Researcher: The target is a DNA-binding helix-turn-helix protein from Prevotellaceae, possibly a single domain of it: MKTEKEKDVFQKLAKYIVEKEMFRDHRLNRDVLRKLVKVSKNNFAPLFEKYAGMSFVNYVNGLRLKRAAEQLTNRPEMTIGEVATDCGVPKIQTFYRVFQKHFGMPPAQYRRIAMEERLREQTPTNE

The starting binder is a nanobody, numbered sequentially along its chain: QVQLQESGGGLVQPGGSLRLSCAASGTTLSKNSIGWYRQAPGKERELVASILVSGLIIYAESVEGRFTISRDNVKNTLYLQMNSLKPEDTAMYYCRDDHSRSWGQGTQVTVSS

Here is the predicted structure of the unmutated complex.
Amino acid sequence: MKTEKEKDVFQKLAKYIVEKEMFRDHRLNRDVLRKLVKVSKNNFAPLFEKYAGMSFVNYVNGLRLKRAAEQLTNRPEMTIGEVATDCGVPKIQTFYRVFQKHFGMPPAQYRRIAMEERLREQTPTNE
Amino acid sequence: QVQLQESGGGLVQPGGSLRLSCAASGTTLSKNSIGWYRQAPGKERELVASILVSGLIIYAESVEGRFTISRDNVKNTLYLQMNSLKPEDTAMYYCRDDHSRSWGQGTQVTVSS
Repeated sequence: MKTEKEKDVFQKLAKYIVEKEMFRDHRLNRDVLRKLVKVSKNNFAPLFEKYAGMSFVNYVNGLRLKRAAEQLTNRPEMTIGEVATDCGVPKIQTFYRVFQKHFGMPPAQYRRIAMEERLREQTPTNE
Repeated sequence: QVQLQESGGGLVQPGGSLRLSCAASGTTLSKNSIGWYRQAPGKERELVASILVSGLIIYAESVEGRFTISRDNVKNTLYLQMNSLKPEDTAMYYCRDDHSRSWGQGTQVTVSS
């Protein structure tokens, strides 16, 4: 596969995963994506290593956790469980584990810090 | 045991329309990603359209704007409305959820003058 064609294929995969939000589907797998974009088994994994600098699994999980962090910050009305389901990691025990591994703290603590930051920004101070 | 039965295929002229149905039992379609795949002679199966667990709908570029996927949760049935059919849409069409390990017999769609 030529480098320019490889880049076009990866951009198409990324469009489906990111812009069409397929990362939010907890059952997303490489076979579905390969049949959607028509990529061979042998060519799939190398595309992510080359153009994303990481495995497919890590690429998708990074997007899920990025969305989860955004929702914890911007949607205080959503429960932690709703955030977990929304981002594509609906099993709550798994969500806590991968979130803490990635951010170094539990989701509830992440949200609390974000809310404290928001309050400081809204309150005039002599700081 | 999951059972999926496709129907609604047939012979149609270019520009025509068909509506495919997939009756499901042994699974709840609203709780799984489910979609339509197709296979033309000598080619690999490809994903045509899918409804994801999140409720988002995905189409392959080749059918976007012409095909509409939908689901009736009461009847536990998946549909594919195919408009503006082209000869390159000729294929055996299959429905499949994420849990299926096998393909059914499918339903043949033939678009020819």

Modeller: All structures and changes in binding discussed here are computed predictions, not measurements.

Researcher: What does L52I+I58R+Y59Q do in the binder's CDR2?

Modeller: Predicted affinity decreases sharply, and no reliable binding pose emerges. In the starting design, Leu52 rests against target Met22 and Asp25, Ile58 against Tyr16, Lys20, Met22 and Leu36, and the Tyr59 backbone hydrogen-bonds to Tyr16. Arginine may suit that largely hydrophobic patch poorly, but the edits' effects can't be separated.

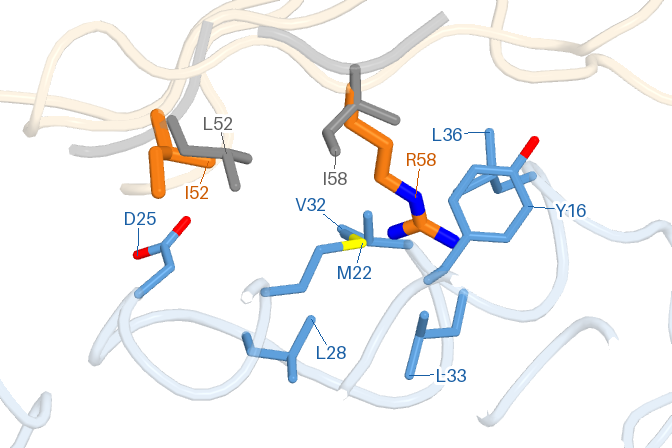
I58R and L52I are overlaid on the earlier pose, with old side chains gray, new ones orange and target residues, including Tyr16, Met22 and Leu36, blue. Each close-up shows one of several predicted models, with close polar atoms joined by dashes; the description keeps to bonds found in a majority of the models.

Researcher: And N32F+L52I, again on the starting design?

Modeller: The predicted effect is strongly negative, with the binder's placement uncertain. Phenylalanine cannot reproduce the side-chain hydrogen bonding of CDR1's Asn32, which bonds to target Arg27. Isoleucine branches closer to the backbone than leucine, so it might also fit differently against Met22.

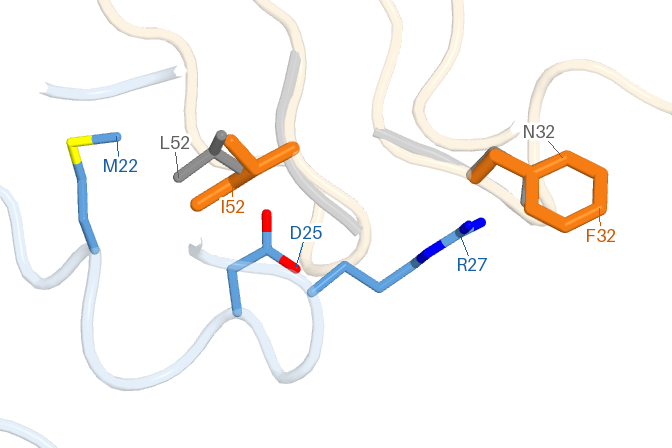
L52I and N32F are overlaid on the earlier pose near target Met22, Asp25 and Arg27.

Researcher: How does L56H+Y59W+D98E fare?

Modeller: Predicted affinity is far lower, and there is no dependable pose. Binder Leu56 originally leans on target Glu21, while Asp98 in CDR3 lies near the similarly charged Asp25. Glutamate keeps that negative charge, and the other edits add ring bulk in CDR2, though the cause remains unclear.

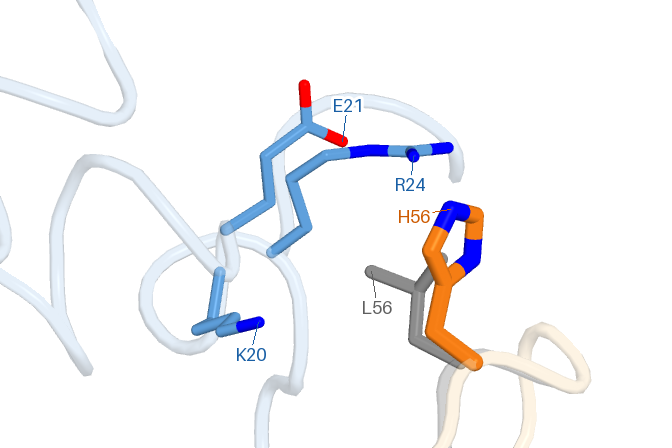
L56H is placed on the earlier pose beside target Lys20, Glu21 and Arg24.

Researcher: What about L52N+L56A+H99R?

Modeller: This candidate is predicted to diminish binding greatly, and its position on the target is unresolved. It replaces two packing leucines with a polar residue and a small one. Binder His99 lies against target Arg27 and hydrogen-bonds to it, so arginine there could add charge repulsion.

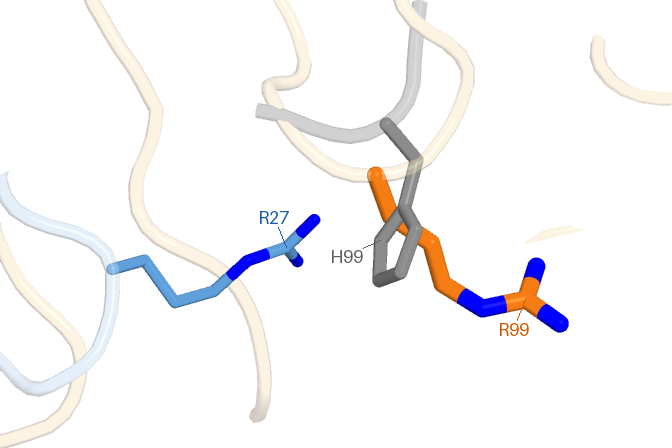
H99R is superimposed on the earlier pose next to target Arg27.

Researcher: What happens with T28I+R101G, in CDR1 and CDR3?

Modeller: Predicted affinity increases, making this the current lead. Neither position touches the target consistently, before or after, so direct contacts don't explain the gain. An effect on loop shape is conceivable.

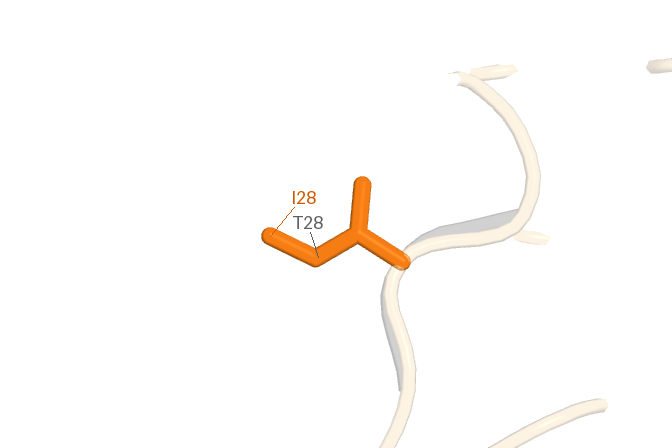
T28I is shown with no target residue close enough to draw.

Researcher: What does L52M+R96K do on that background?

Modeller: The modelled interface improves, and both edits join the current lead. Binder Met52 packs against target Met22 and Asp25 as leucine did, while Lys96 in CDR3 preserves arginine's salt bridge to target Asp31. The framework's Glu61 also regains a salt bridge to target Lys12 that the starting design had. Flexible methionine may settle comfortably here, but neither edit can be credited alone.

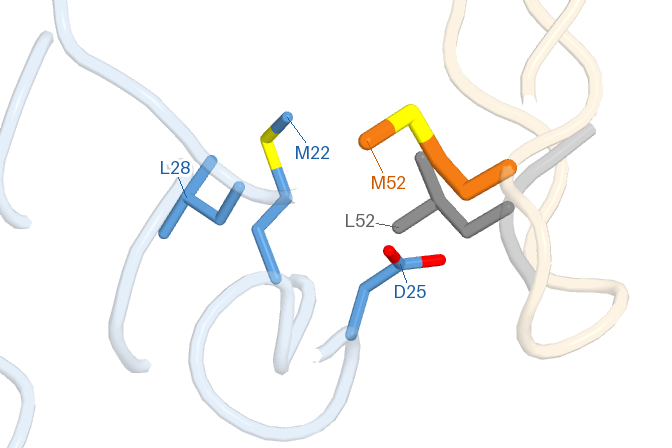
L52M is shown beside target Met22, Asp25 and Leu28.

Researcher: How about S33L+M52A+I57L?

Modeller: Predicted affinity drops steeply. Binder Ser33 only grazes target Asp25 and Arg27, whereas leucine there packs against Arg27 and Val32. Ala52, however, keeps the Asp25 contact and loses Met22, and position 57 makes no lasting contact either way. The new CDR1 packing may be too little to offset uncovering Met22.

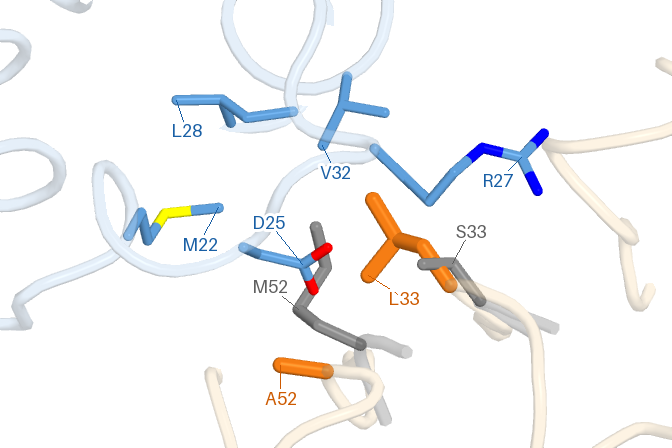
S33L and M52A appear with target Met22, Asp25, Arg27 and Val32.

Researcher: What is the prediction for S33G+H99F?

Modeller: The modelled interface deteriorates badly, leaving no trustworthy pose. Phenylalanine keeps a ring at binder position 99 but lacks the nitrogens that histidine can use to hydrogen-bond with target Arg27. Glycine removes only a faint contact, though it could loosen CDR1.

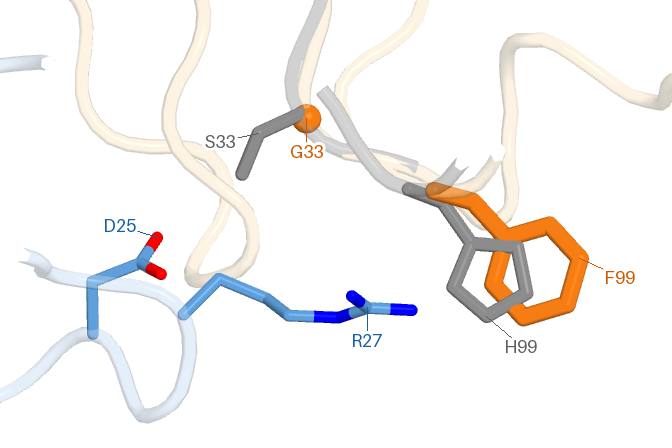
H99F and S33G are laid onto the earlier pose near target Asp25 and Arg27.

Researcher: And N32F+I58Q?

Modeller: The predicted effect is large and negative, without a settled pose. In the current lead, Asn32 merely brushes target Arg27, so little direct contact is at stake there. Glutamine replaces Ile58 with a polar group next to target Met22 and Leu36, a plausible cost, although the bulk of Phe32 could also matter.

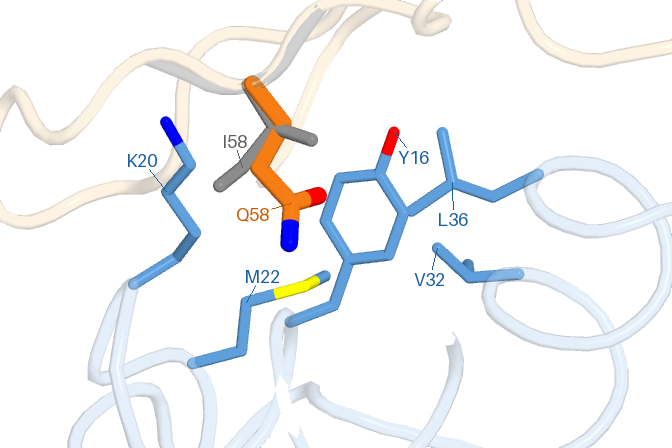
I58Q is overlaid on the earlier pose among target Tyr16, Lys20, Met22 and Leu36.

Researcher: Where does S54D+H99V leave things?

Modeller: Predicted affinity is much lower, and the binder finds no convincing placement. Ser54 in CDR2 makes a backbone hydrogen bond to target Asp25, so aspartate would probably bring two negative charges together. Valine also removes the histidine that bonds to target Arg27.

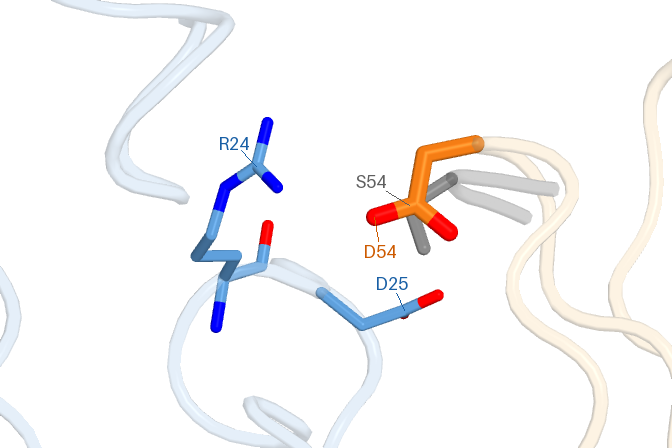
S54D is placed on the earlier pose beside target Arg24 and Asp25.

Researcher: What comes of S33L+M52I?

Modeller: The pair is predicted to diminish binding severely, with no reliable pose. Leu33 enlarges a side chain that hardly meets the target, and Ile52 replaces methionine against target Met22 and Asp25. Leu33 still allowed a pose alongside Ala52, which casts some suspicion on isoleucine's shape without isolating it.

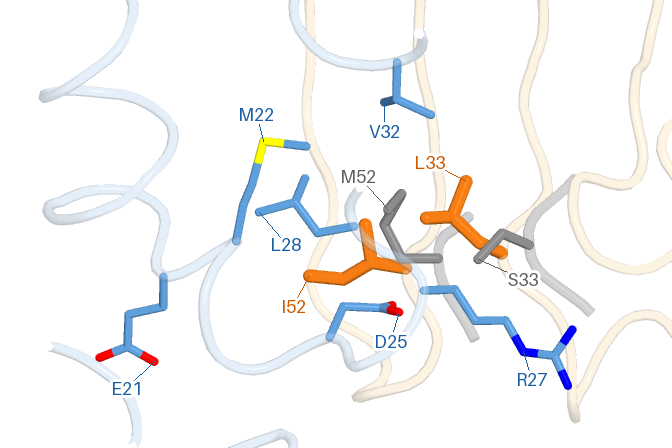
M52I and S33L are shown near target Met22, Asp25, Arg27 and Val32.

Researcher: How does V53L+I58R compare with the current lead?

Modeller: Predicted affinity decreases greatly, and the pose is uncertain. Binder Val53 touches target His26 and hydrogen-bonds through its backbone to Asp25, an arrangement that a longer leucine might disturb. Arg58 again introduces charge at the hydrophobic patch, near the positive target Lys20.

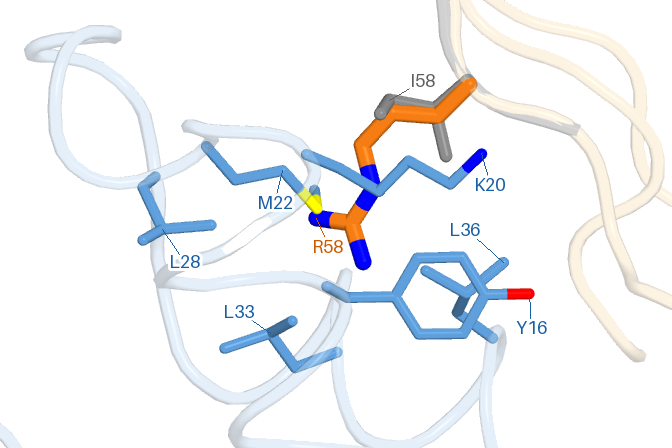
I58R is superimposed on the earlier pose near target Tyr16, Lys20, Met22 and Leu36.

Researcher: What about M52L+I57A+I58L?

Modeller: Predicted affinity is higher, and this becomes the current lead. The restored Leu52 keeps target Met22 and Asp25 and now also reaches Asn29 and Val32. Leu58 retains Lys20, Met22 and Leu36 but leaves Tyr16, while position 57 still has no steady contact.

Elsewhere, binder Tyr37 gains a hydrogen bond to target Lys35, and Lys96 comes near that same positive residue. Hydrogen bonds disappear from binder Leu47 to Lys35, Glu61 to Tyr16 and His99 to Arg27. The binder seems to reseat itself, with Leu52's broader packing perhaps outweighing those losses. Since the starting Leu52 lacked that reach, the accompanying edits probably matter.

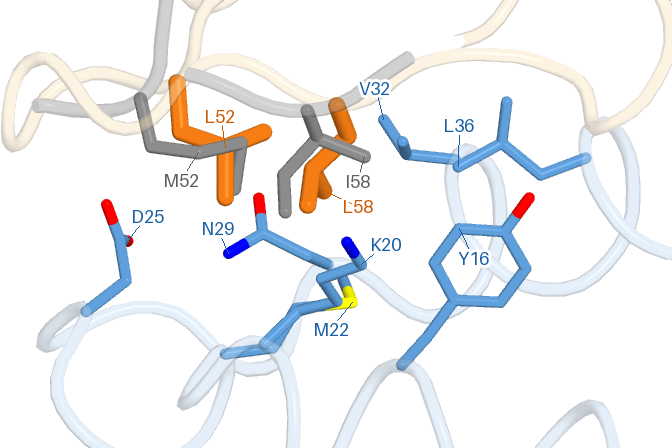
I58L and M52L are shown with target Lys20, Met22, Asp25, Asn29, Val32 and Leu36.

Researcher: What does I34V+L52I+L58I do from there?

Modeller: The modelled interface deteriorates markedly, and no clear pose remains. Binder Ile34 has no regular target contact, and Ile58 was compatible with earlier leads. That points tentatively to Ile52, which may not match leucine's reach from target Met22 to Val32. Every candidate carrying it so far lacks a dependable pose.

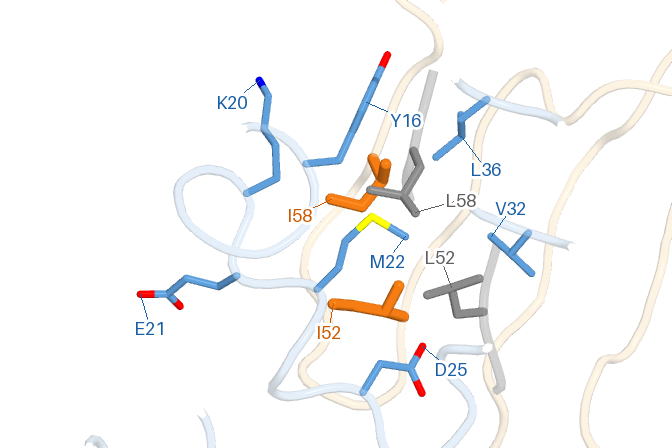
L58I and L52I appear beside target Tyr16, Met22, Asp25, Val32 and Leu36.

Researcher: And N32D+S50A+L52R?

Modeller: The predicted effect is heavily negative, with the placement unresolved. Binder Asn32 and Ser50 only skim target Arg27 and Val32, respectively, while Leu52 packs broadly. Aspartate might attract Arg27, and arginine Asp25, but putting charge against target Met22 and Val32 could cost more.

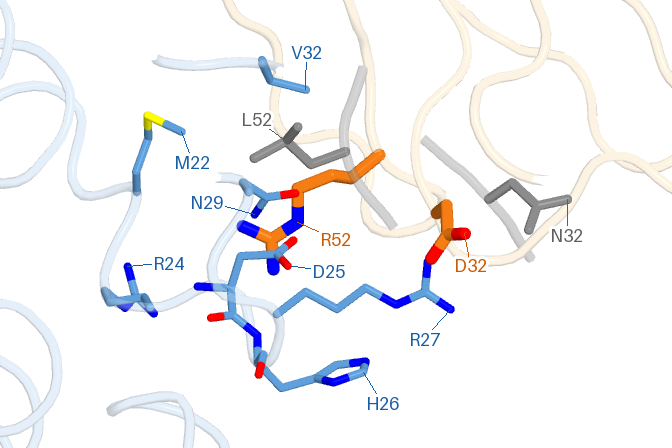
L52R and N32D are laid onto the earlier pose near target Met22, Asp25, Arg27 and Val32.

Researcher: What follows from S54N+Y59F?

Modeller: Predicted affinity falls a long way. In the current lead, Ser54 hydrogen-bonds to target Asp25 through both backbone and side chain. Asn54 still touches it but makes neither bond, and binder Leu52 loses Asn29 and Val32. Phe59 preserves the backbone bond to target Tyr16. The likelier explanation is that small serine holds CDR2 close, though tyrosine's missing hydroxyl may contribute.

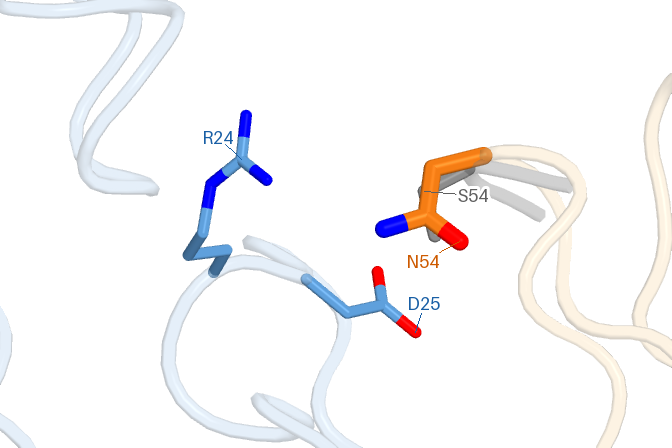
S54N is shown next to target Arg24 and Asp25.

Researcher: How does L52H+S54Y+Y59L fare?

Modeller: It is predicted to diminish binding substantially and yields no credible pose. Histidine puts a polar ring where Leu52 meets target Met22 and Val32, and tyrosine may be too bulky for serine's place against Asp25. Leu59 could in principle keep the backbone bond to Tyr16, but its share of the outcome is unknown.

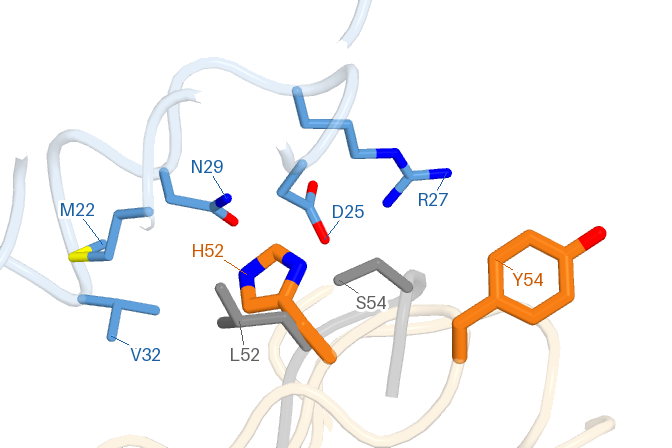
S54Y and L52H are overlaid on the earlier pose near target Met22, Asp25, Asn29 and Val32.

Researcher: Which design is best overall?

Modeller: The one carrying T28I+I57A+I58L+R96K+R101G, with position 52 back at leucine. Its predicted affinity is far higher than the starting design's, and its interface is modelled with confidence.

Its sequence is: QVQLQESGGGLVQPGGSLRLSCAASGTILSKNSIGWYRQAPGKERELVASILVSGLALYAESVEGRFTISRDNVKNTLYLQMNSLKPEDTAMYYCKDDHSGSWGQGTQVTVSS

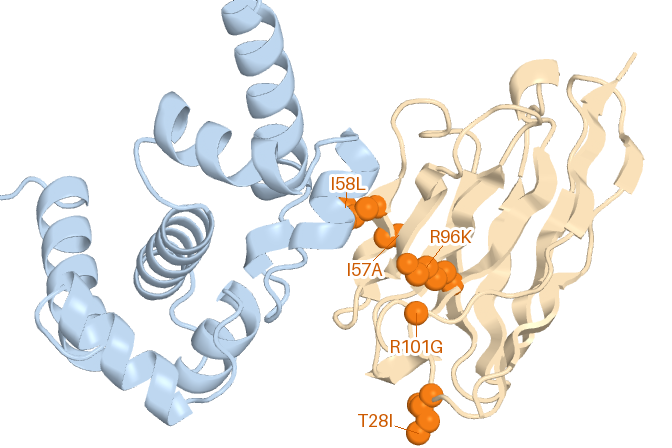
The final complex shows the target in pale blue, the binder in pale orange and side chains differing from the start as orange spheres.

Researcher: What does this target want from a binder?

Modeller: The predictions favor hydrophobic cover over target Met22, Val32 and Leu36, supplied by binder leucines at 47, 52, 56 and 58. Methionine also serves at 52, and isoleucine at 58. At the target's loop, they favor a small hydrogen-bonding Ser54 against Asp25, with Val53 and the Lys31 backbone meeting Arg27.

Around that core, binder Glu46, Glu61 and Glu64 pair with target Lys38, Lys12 and Lys20, respectively. Binder Tyr37 hydrogen-bonds to Lys35, and the Tyr59 backbone to Tyr16.

The predictions argue against isoleucine, alanine or polar and charged residues at 52, arginine or glutamine at 58, and larger or acidic residues at 54. Candidates replacing Tyr59 or His99 also fare poorly, although His99's bond to Arg27 appears dispensable. Because every candidate combines edits, these preferences remain inferences about individual positions.